The target is an OB-fold nucleic acid binding domain-containing protein from Flavobacteriaceae.

Target sequence: MEAKPEVYLNAETLISHFKNKDENFLEAEKIVSIEGTIKEINSLNNRMTILLEGGVDESACVICDMQTDQTKGLKKFKPKDTIRLKGVFKGFLKDAIFLNCVISQRKINE

Starting nanobody, numbered sequentially along its chain: DVQLVESGGGLVQPGGSLRLSCAASESLFDINDLAWYRQGPGEQRELVAVIIGEVITSYADSVKGRFTISRDNAKNMVYLLMSNLRPEDTAVYYCNRLGGGPWGQGTQVTVSS

In silico complex, binder last:
Amino acid sequence: MEAKPEVYLNAETLISHFKNKDENFLEAEKIVSIEGTIKEINSLNNRMTILLEGGVDESACVICDMQTDQTKGLKKFKPKDTIRLKGVFKGFLKDAIFLNCVISQRKINE
Amino acid sequence: DVQLVESGGGLVQPGGSLRLSCAASESLFDINDLAWYRQGPGEQRELVAVIIGEVITSYADSVKGRFTISRDNAKNMVYLLMSNLRPEDTAVYYCNRLGGGPWGQGTQVTVSS
């Protein structure tokens, strides 16, 4: 994914807005830089999915489906680590859903 | 583009069960985002269940605990197992990718006594 992020968020903020039914907070198909604490890393059949925590005592999370070329970069991450991803927001049911995600560097003044 | 054809709908009594099927025209192996939508009478089409990759699922609150989405890549099928059906589940059900694409005819589910 080479497109620039349109929005920079953290997972807890995103989940909080959707739980408060703020329907205009983020439109589907926006490219987002999303940061959060890893709840779970799932790997099956060369597909990797990262779940980011939605907050303290919060069952809703951010589901991030990773591009297949991200496997090596993910080897150094474990649950409870902080990670920033870039992906396409697809919508919210109970959980927020991002597709085509890549690991991204934090935006720090170089 | 993959074509998705829905089937398995019907008339059921409240509390009943149905399994909807969605047949893909091509392999689903490389498709990571499969979903079921529904459209009730006079309503907008709404997302009710999604499966990301092989096992990560999410559901609308109105169906959680009653509906189960699954996929079978060997058969190029997506399923929606619906249980404890209620009249408000009456809708035309569609399967598609997230973000949409060509919509099929859908399959009608009617829950009525």
């Amino acid at each position: 994914m080479e497109a620039k992020p349109e929005v920079y968020l953290n997972a807890e903020t995103l989940i909080s807005h959707f739980k408060n039914k703020d329907e205009n907070f983020l439109e589907a198909e926006k490219i987002v830089s999303i940061e959060g604490t890893i709840k779970e890393i799932n790997s099956l059949n060369n597909r990797m999915t990262i779940l980011l925590e939605g907050g303290v005592d919060e069952s809703a999370c951010v589901i991030c489906d990773m591009q297949t070329d991200q496997t090596k970069g993910l080897k150094k991450f474990k649950p409870k680590d902080t990670i920033r991803l870039k992906g396409v927001f697809k919508g919210f049911l109970k959980d927020a859903i991002f597709l085509n995600c890549v690991i991204s560097q934090r935006k720090i003044n170089e | 583009d993959v074509q998705l054809v829905e089937s398995g709908g019907g008339l059921v009594q409240p509390g009943g069960s149905l399994r909807l099927s969605c047949a893909a025209s091509e392999s689903l192996f490389d498709i990571n985002d499969l979903a079921w939508y529904r459209q009730g009478p006079g309503e907008q089409r709404e997302l009710v269940a999604v499966i990301i990759g092989e096992v990560i699922t999410s559901y609308a609150d109105s169906v959680k605990g009653r509906f189960t989405i699954s996929r079978d890549n060997a058969k190029n099928m997506v399923y929606l197992l619906m249980s404890n059906l209620r009249p408000e589940d009456t809708a035309v059900y569609y399967c598609n990718r997230l973000g949409g694409g060509p919509w099929g005819q859908g399959t009608q589910v009617t829950v009525s006594s």

All the structures and binding outcomes we discuss are computed, not measured.

We begin with G99L, which leaves predicted binding about the same. In the binder's CDR3, Gly99 only grazes the target's Glu29 and Lys90, whereas leucine rests against Lys90. That added contact apparently counts for little, so the starting nanobody remains the reference, the best design so far, on which each candidate is built.

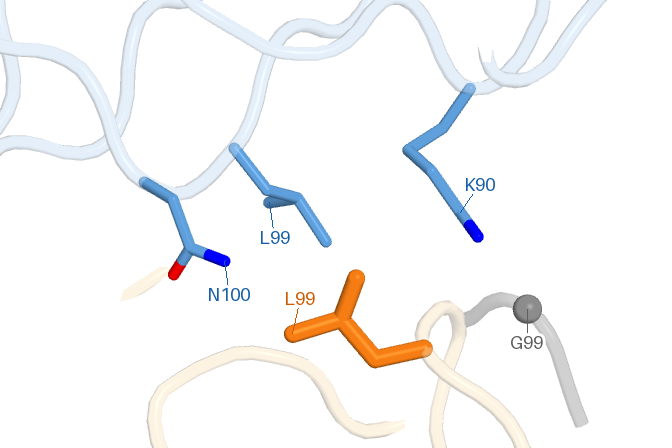
G99L near target Lys90, Leu99 and Asn100, with the old binder laid onto the new pose, the old side chain gray, the new one orange and target residues blue. Only one of the repeated predictions is pictured each time, with dashes for its possible hydrogen bonds; only those that persist from model to model count as bonds in the text.

Next comes Y59W, in CDR2, and it is predicted to boost binding. Tyr59 hardly reaches the target's Leu93 and Lys94. Tryptophan lies against Lys94, and their backbones form a hydrogen bond. The binder's framework Lys64 also no longer sits close to that like-charged lysine. The broad indole ring plausibly suits the hydrocarbon stem of Lys94, and reduced repulsion may help. This candidate becomes the reference.

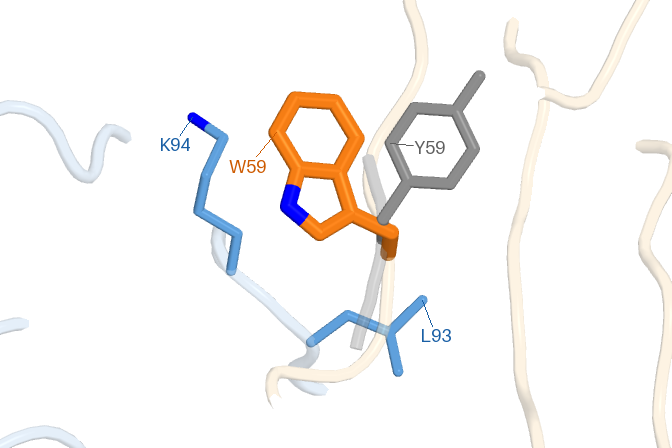
Y59W beside target Leu93 and Lys94.

The CDR2 pair E54W/I56L gives a poorer predicted binder. Trp54 keeps the glutamate's contact with target Leu44 and adds Asn45. Leu56, like the isoleucine, touches target Asn42 and Thr49, but it trades Ile63 for Leu51. Leucine's different branching may fit less well, though we cannot separate that from replacing a charged residue with a bulky ring. Neither mutation is kept.

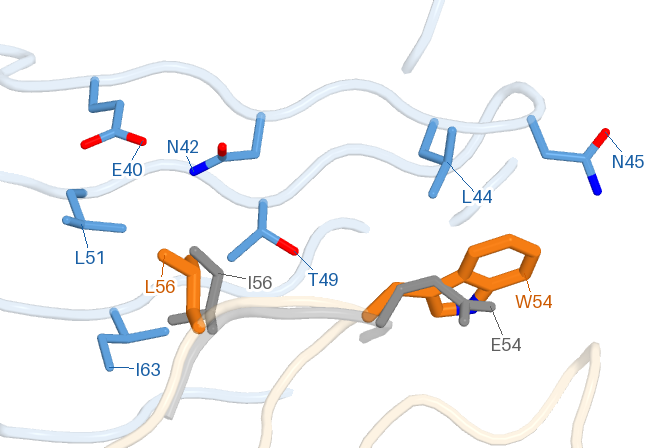
E54W/I56L with target Glu40, Asn42, Leu44, Asn45, Thr49, Leu51 and Ile63.

I56V/L98H is predicted to destabilize the complex severely. Val56 still meets target Asn42, Thr49 and Ile63, and adds Leu51. In CDR3, His98 retains the leucine's contact with target Lys90 and reaches Ile97, while the binder's Val50 loses Ile97. A polar ring may be a poor replacement for valine against that hydrophobic side chain, but either mutation could be responsible. The reference stands.

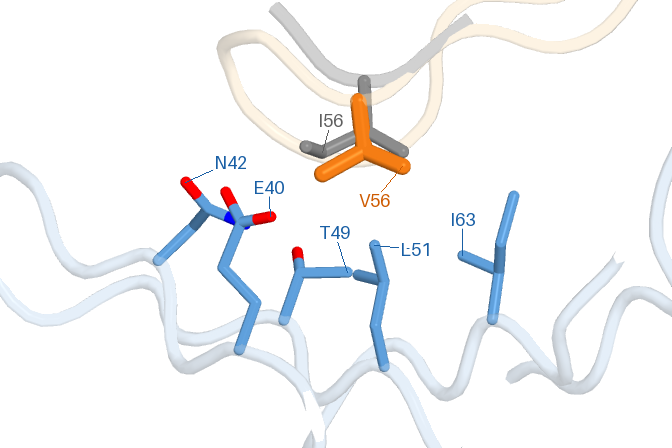
I56V among target Glu40, Asn42, Thr49, Leu51 and Ile63.

With L98F alone, predicted binding diminishes. Like histidine, phenylalanine touches both Lys90 and Ile97 of the target, and again the binder's Val50 loses Ile97. The repetition suggests that a ring at position 98, polar or not, disturbs how the neighboring surfaces meet. We keep Leu98.

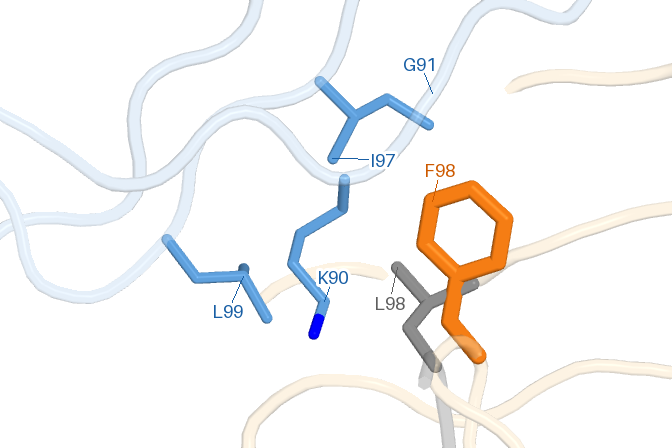
L98F near target Lys90, Gly91, Ile97 and Leu99.

Back in CDR2, I52F is predicted to stabilize the complex. Ile52 sits on the target's strands at Ile63, Asp65 and Ile97. Phenylalanine covers these and extends to Thr49 and Leu99, although the binder's Asp33 gives up Leu99. CDR1 gains hydrogen bonds too: from the Phe29 and Asp30 backbones to target Asn45 and Arg47, respectively, and from Asn32 to target Thr49. The flat ring seems to fill this patch better and help seat the adjacent loop. We have a new reference.

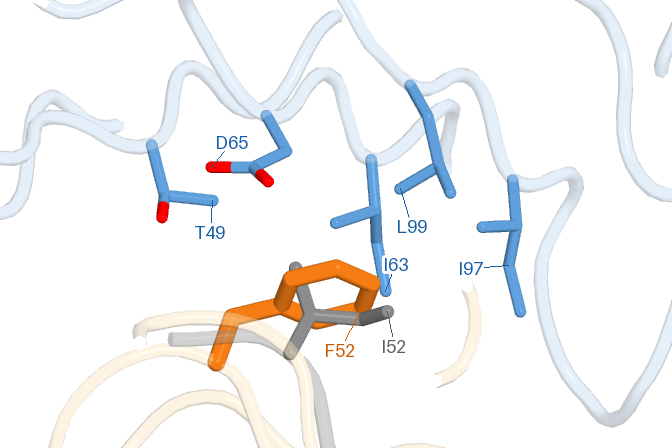
I52F against target Thr49, Ile63, Asp65, Ile97 and Leu99.

S58E makes a far poorer predicted binder. The binder's small Ser58 nestles against a target loop, hydrogen bonding to Asp95 and to the backbone of Lys94 and Asp95. Glutamate gains a salt bridge with Lys94, but of those hydrogen bonds it keeps only the one to the Asp95 backbone, and it brings negative charge beside that aspartate. Binder Trp59 also loses its backbone bond to Lys94, and binder Ile56 parts from target Ile63. Repulsion and crowding probably outweigh the salt bridge, and serine stays.

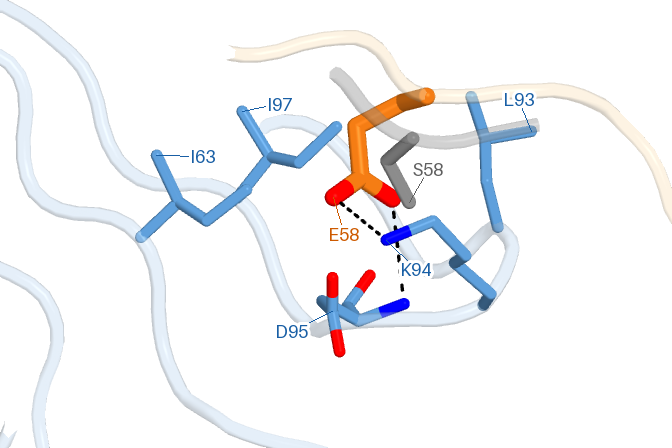
S58E with target Ile63, Leu93, Lys94, Asp95 and Ile97.

Now consider W59F, which is predicted to diminish binding. The backbone hydrogen bond with target Lys94 survives, but the smaller ring no longer leans on that lysine. This points to side-chain contact as tryptophan's contribution, and the reference keeps Trp59.

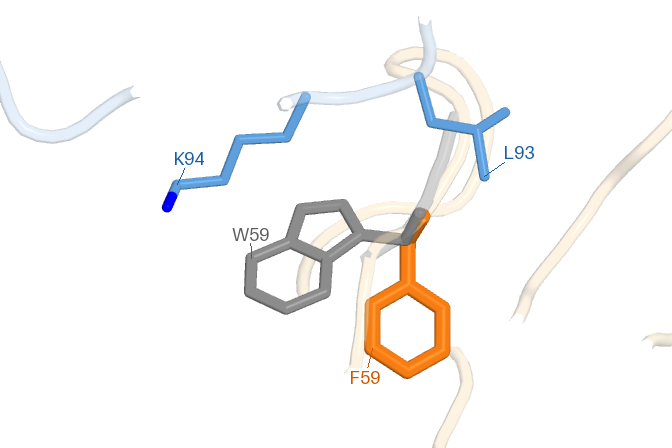
W59F beside target Leu93 and Lys94.

Enlarging a ring with F52W is predicted to destabilize the complex greatly. Tryptophan still meets target Thr49, Ile63, Asp65 and Ile97, but misses Leu99, and the binder's Asp30 backbone loses its hydrogen bond to target Arg47. These are modest changes for so large an effect. Perhaps the indole is too bulky for this patch and nudges CDR1 aside. Phe52 remains.

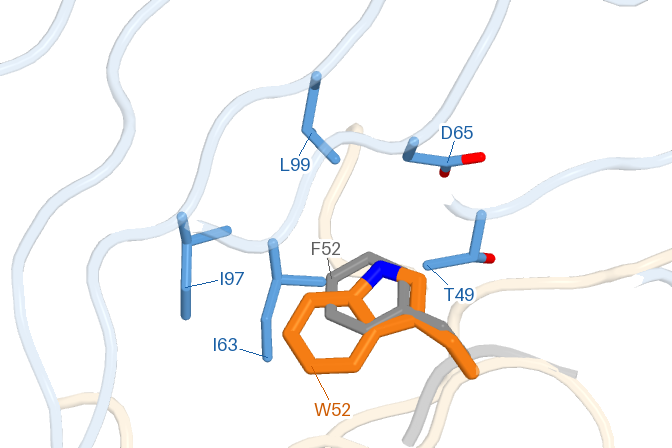
F52W against target Thr49, Ile63, Asp65, Ile97 and Leu99.

In CDR1, F29Y makes no appreciable difference to predicted binding. Both residues touch target Asn45 and hydrogen bond to it through their backbone. The added hydroxyl appears to find no partner, and the reference is unchanged.

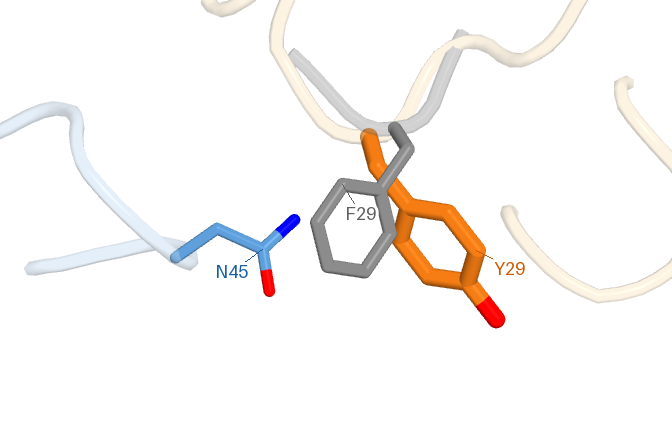
F29Y next to target Asn45.

The reversion W59Y yields a poorer predicted binder. Like phenylalanine, tyrosine holds the backbone hydrogen bond with target Lys94 but loses the packing against it, and the binder's Ser58 fits less closely against target Asp95. So that backbone bond does not require tryptophan, whose advantage more likely lies in its larger surface. We stay with Trp59.

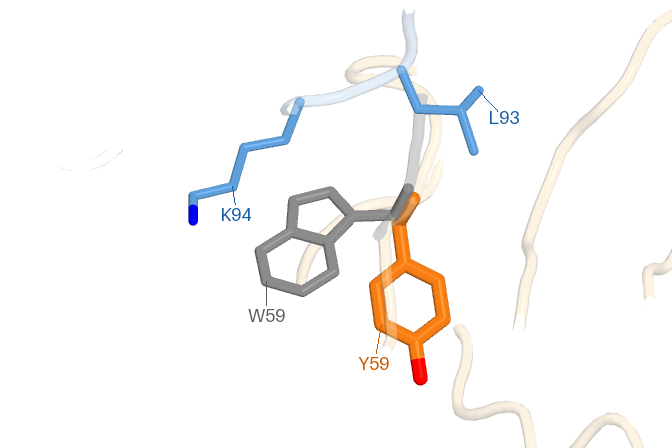
W59Y beside target Leu93 and Lys94.

Together, D33N/V55R are predicted to boost binding. In CDR1, Asp33 sits near the target's equally negative Asp65, and asparagine replaces that repulsion with a hydrogen bond. In CDR2, Val55 merely brushes target Asn42, while arginine reaches Glu40 to form a salt bridge. Binder Arg97 also no longer lies near target Arg47, and binder Phe52 lets go of target Leu99. Both mutations plausibly improve the charge match, though this candidate cannot divide the credit. Both enter the reference.

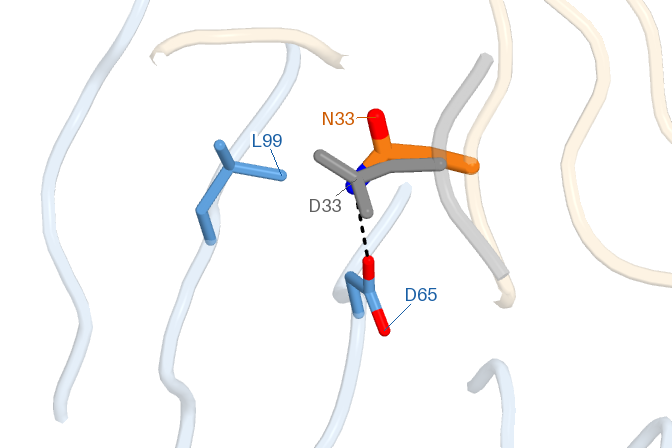
D33N near target Asp65 and Leu99.

F52L is predicted to diminish binding sharply. Leucine retains target Ile63 and Asp65 but falls short of Thr49 and Ile97. Being hydrophobic is apparently not enough here without the span of the ring, so the mutation is dropped.

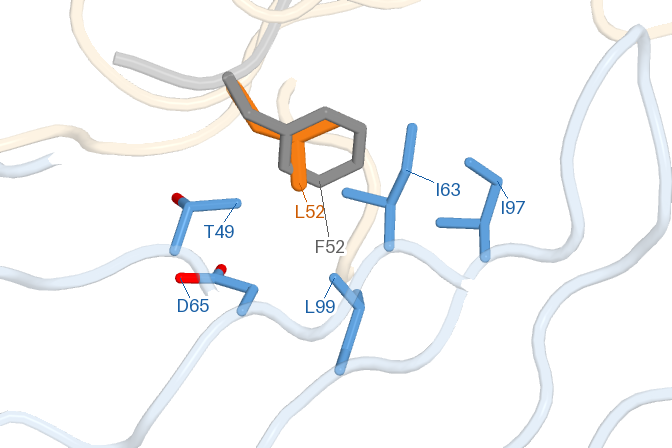
F52L against target Thr49, Ile63, Asp65, Ile97 and Leu99.

With R55Y, the complex is predicted to be about as stable as before. The salt bridge to target Glu40 disappears, but tyrosine lies along Glu40 and Asn42 and hydrogen bonds to both. These contacts seem to make up for the lost charge pair. Arg55 stays in the reference.

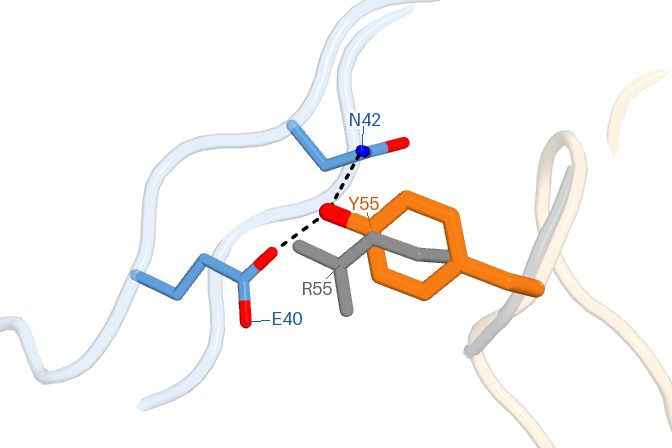
R55Y beside target Glu40 and Asn42.

The F52Q candidate is a much poorer predicted binder. Of the ring's target partners, glutamine keeps only Ile63. In the binder's CDR1, Asp30 loses its backbone bond to target Arg47, and Asn33 takes over from Asn32 in pressing against target Asp65. A flexible polar chain presumably neither covers the hydrophobic patch nor supports the neighboring loop. We retain Phe52.

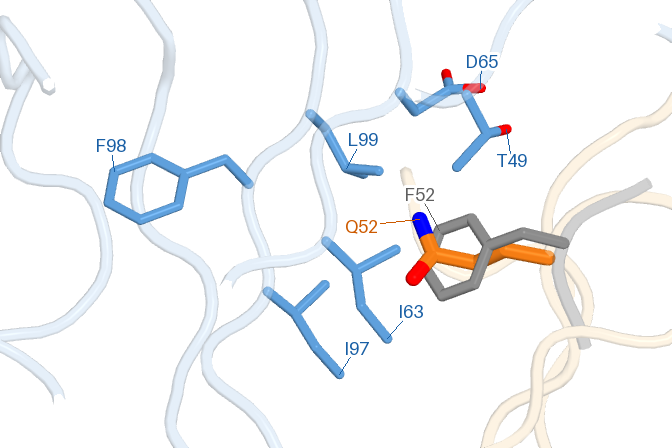
F52Q with target Thr49, Ile63, Asp65, Ile97, Phe98 and Leu99.

N32Y/I56P is predicted to destabilize the complex drastically. In the reference, binder Asn32 touches target Arg47 and Asp65 and hydrogen bonds to Thr49 and Asp65, while binder Ile56 covers target Asn42, Thr49, Leu51 and Ile63. This candidate cannot be placed reliably on the target, so we have no new contacts to interpret. Tyrosine might overfill a polar site, or proline might distort the CDR2 backbone. Neither is carried forward.

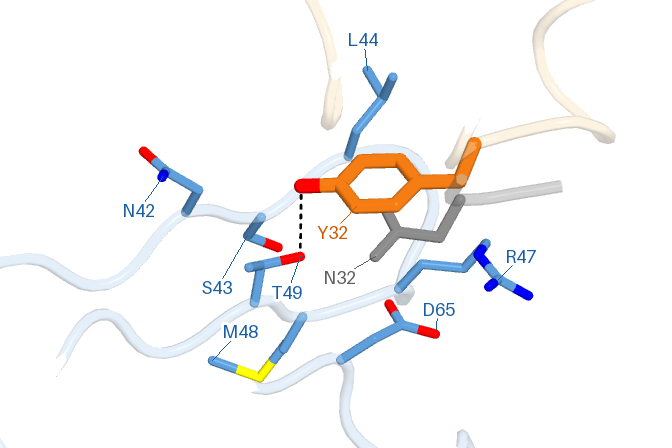
N32Y in an uncertain placement near target Asn42, Ser43, Leu44, Arg47, Met48, Thr49 and Asp65.

Predicted binding diminishes steeply with N32L. Leucine is close to asparagine in size and touches target Leu44 and Arg47, but its side chain cannot hydrogen bond to Thr49 or Asp65. Binder Asp30 also loses its backbone bond to Arg47, and binder Phe52 loses target Ile97. Asparagine's polar bonds likely anchor this region, and Asn32 is kept.

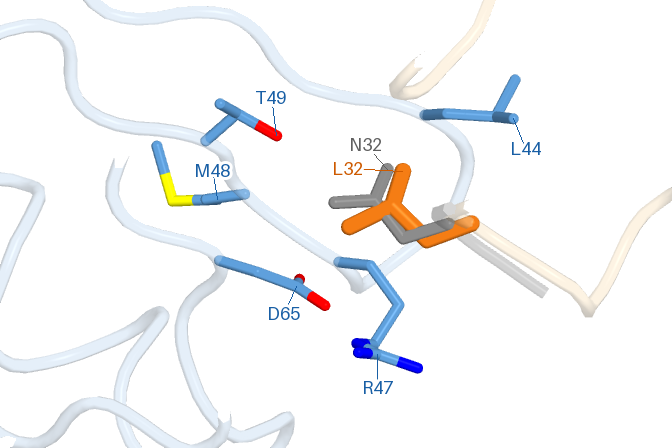
N32L among target Leu44, Arg47, Met48, Thr49 and Asp65.

F29M leaves predicted binding essentially level. Methionine rests on target Leu44, giving up both the contact and the backbone hydrogen bond that Phe29 makes with target Asn45. The binder's Asp30 picks up a hydrogen bond to Asn45, which may compensate. The reference does not change.

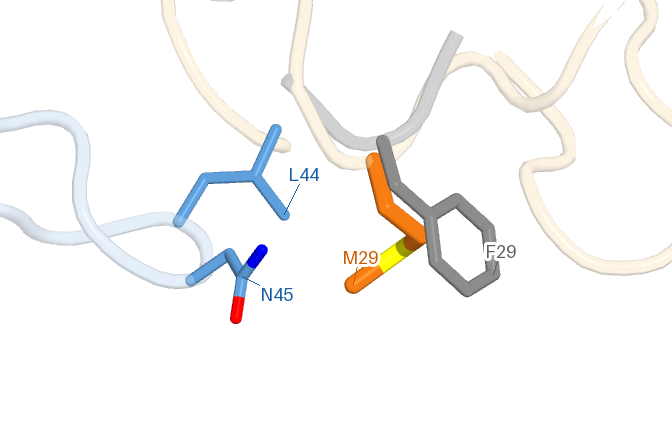
F29M near target Leu44 and Asn45.

The best design overall therefore carries D33N/I52F/V55R/Y59W. It is a far better predicted binder than the starting nanobody, and its interface is modelled with confidence.

Final sequence: DVQLVESGGGLVQPGGSLRLSCAASESLFDINNLAWYRQGPGEQRELVAVIFGERITSWADSVKGRFTISRDNAKNMVYLLMSNLRPEDTAVYYCNRLGGGPWGQGTQVTVSS

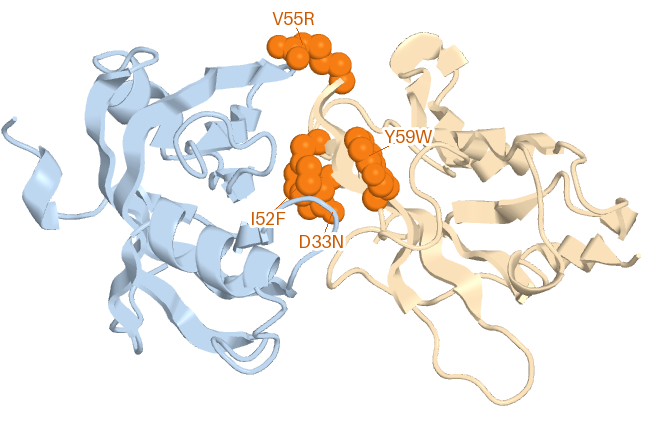
The whole final complex, with the target pale blue, the binder pale orange and the side chains of D33N/I52F/V55R/Y59W as orange spheres.

So what does this target want from a binder? The predictions favor an interface carried mainly by CDR2 and CDR1. At its center, binder Phe52 spans target Thr49, Ile63, Asp65 and Ile97, and it outperforms isoleucine, leucine, glutamine and the larger tryptophan. Beside it, they favor neutral hydrogen-bonding side chains facing target Asp65, as binder Asn32 and Asn33 provide. Along the target loop from Leu93 to Asp95, they favor the binder's small, polar Ser58 and broad Trp59. Binder position 55 can engage target Glu40 about equally well with arginine or tyrosine, though the gain over valine is seen only together with D33N.

The predictions argue against negative charge beside target Asp95, and probably beside Asp65, against a hydrophobic replacement for binder Asn32, and against a ring in place of binder Leu98. The binder's Ile56 is best left alone, with the caveat that its replacements all come paired with other mutations. Binder positions 29 and 99 tolerate the changes tried, but offer no predicted gain.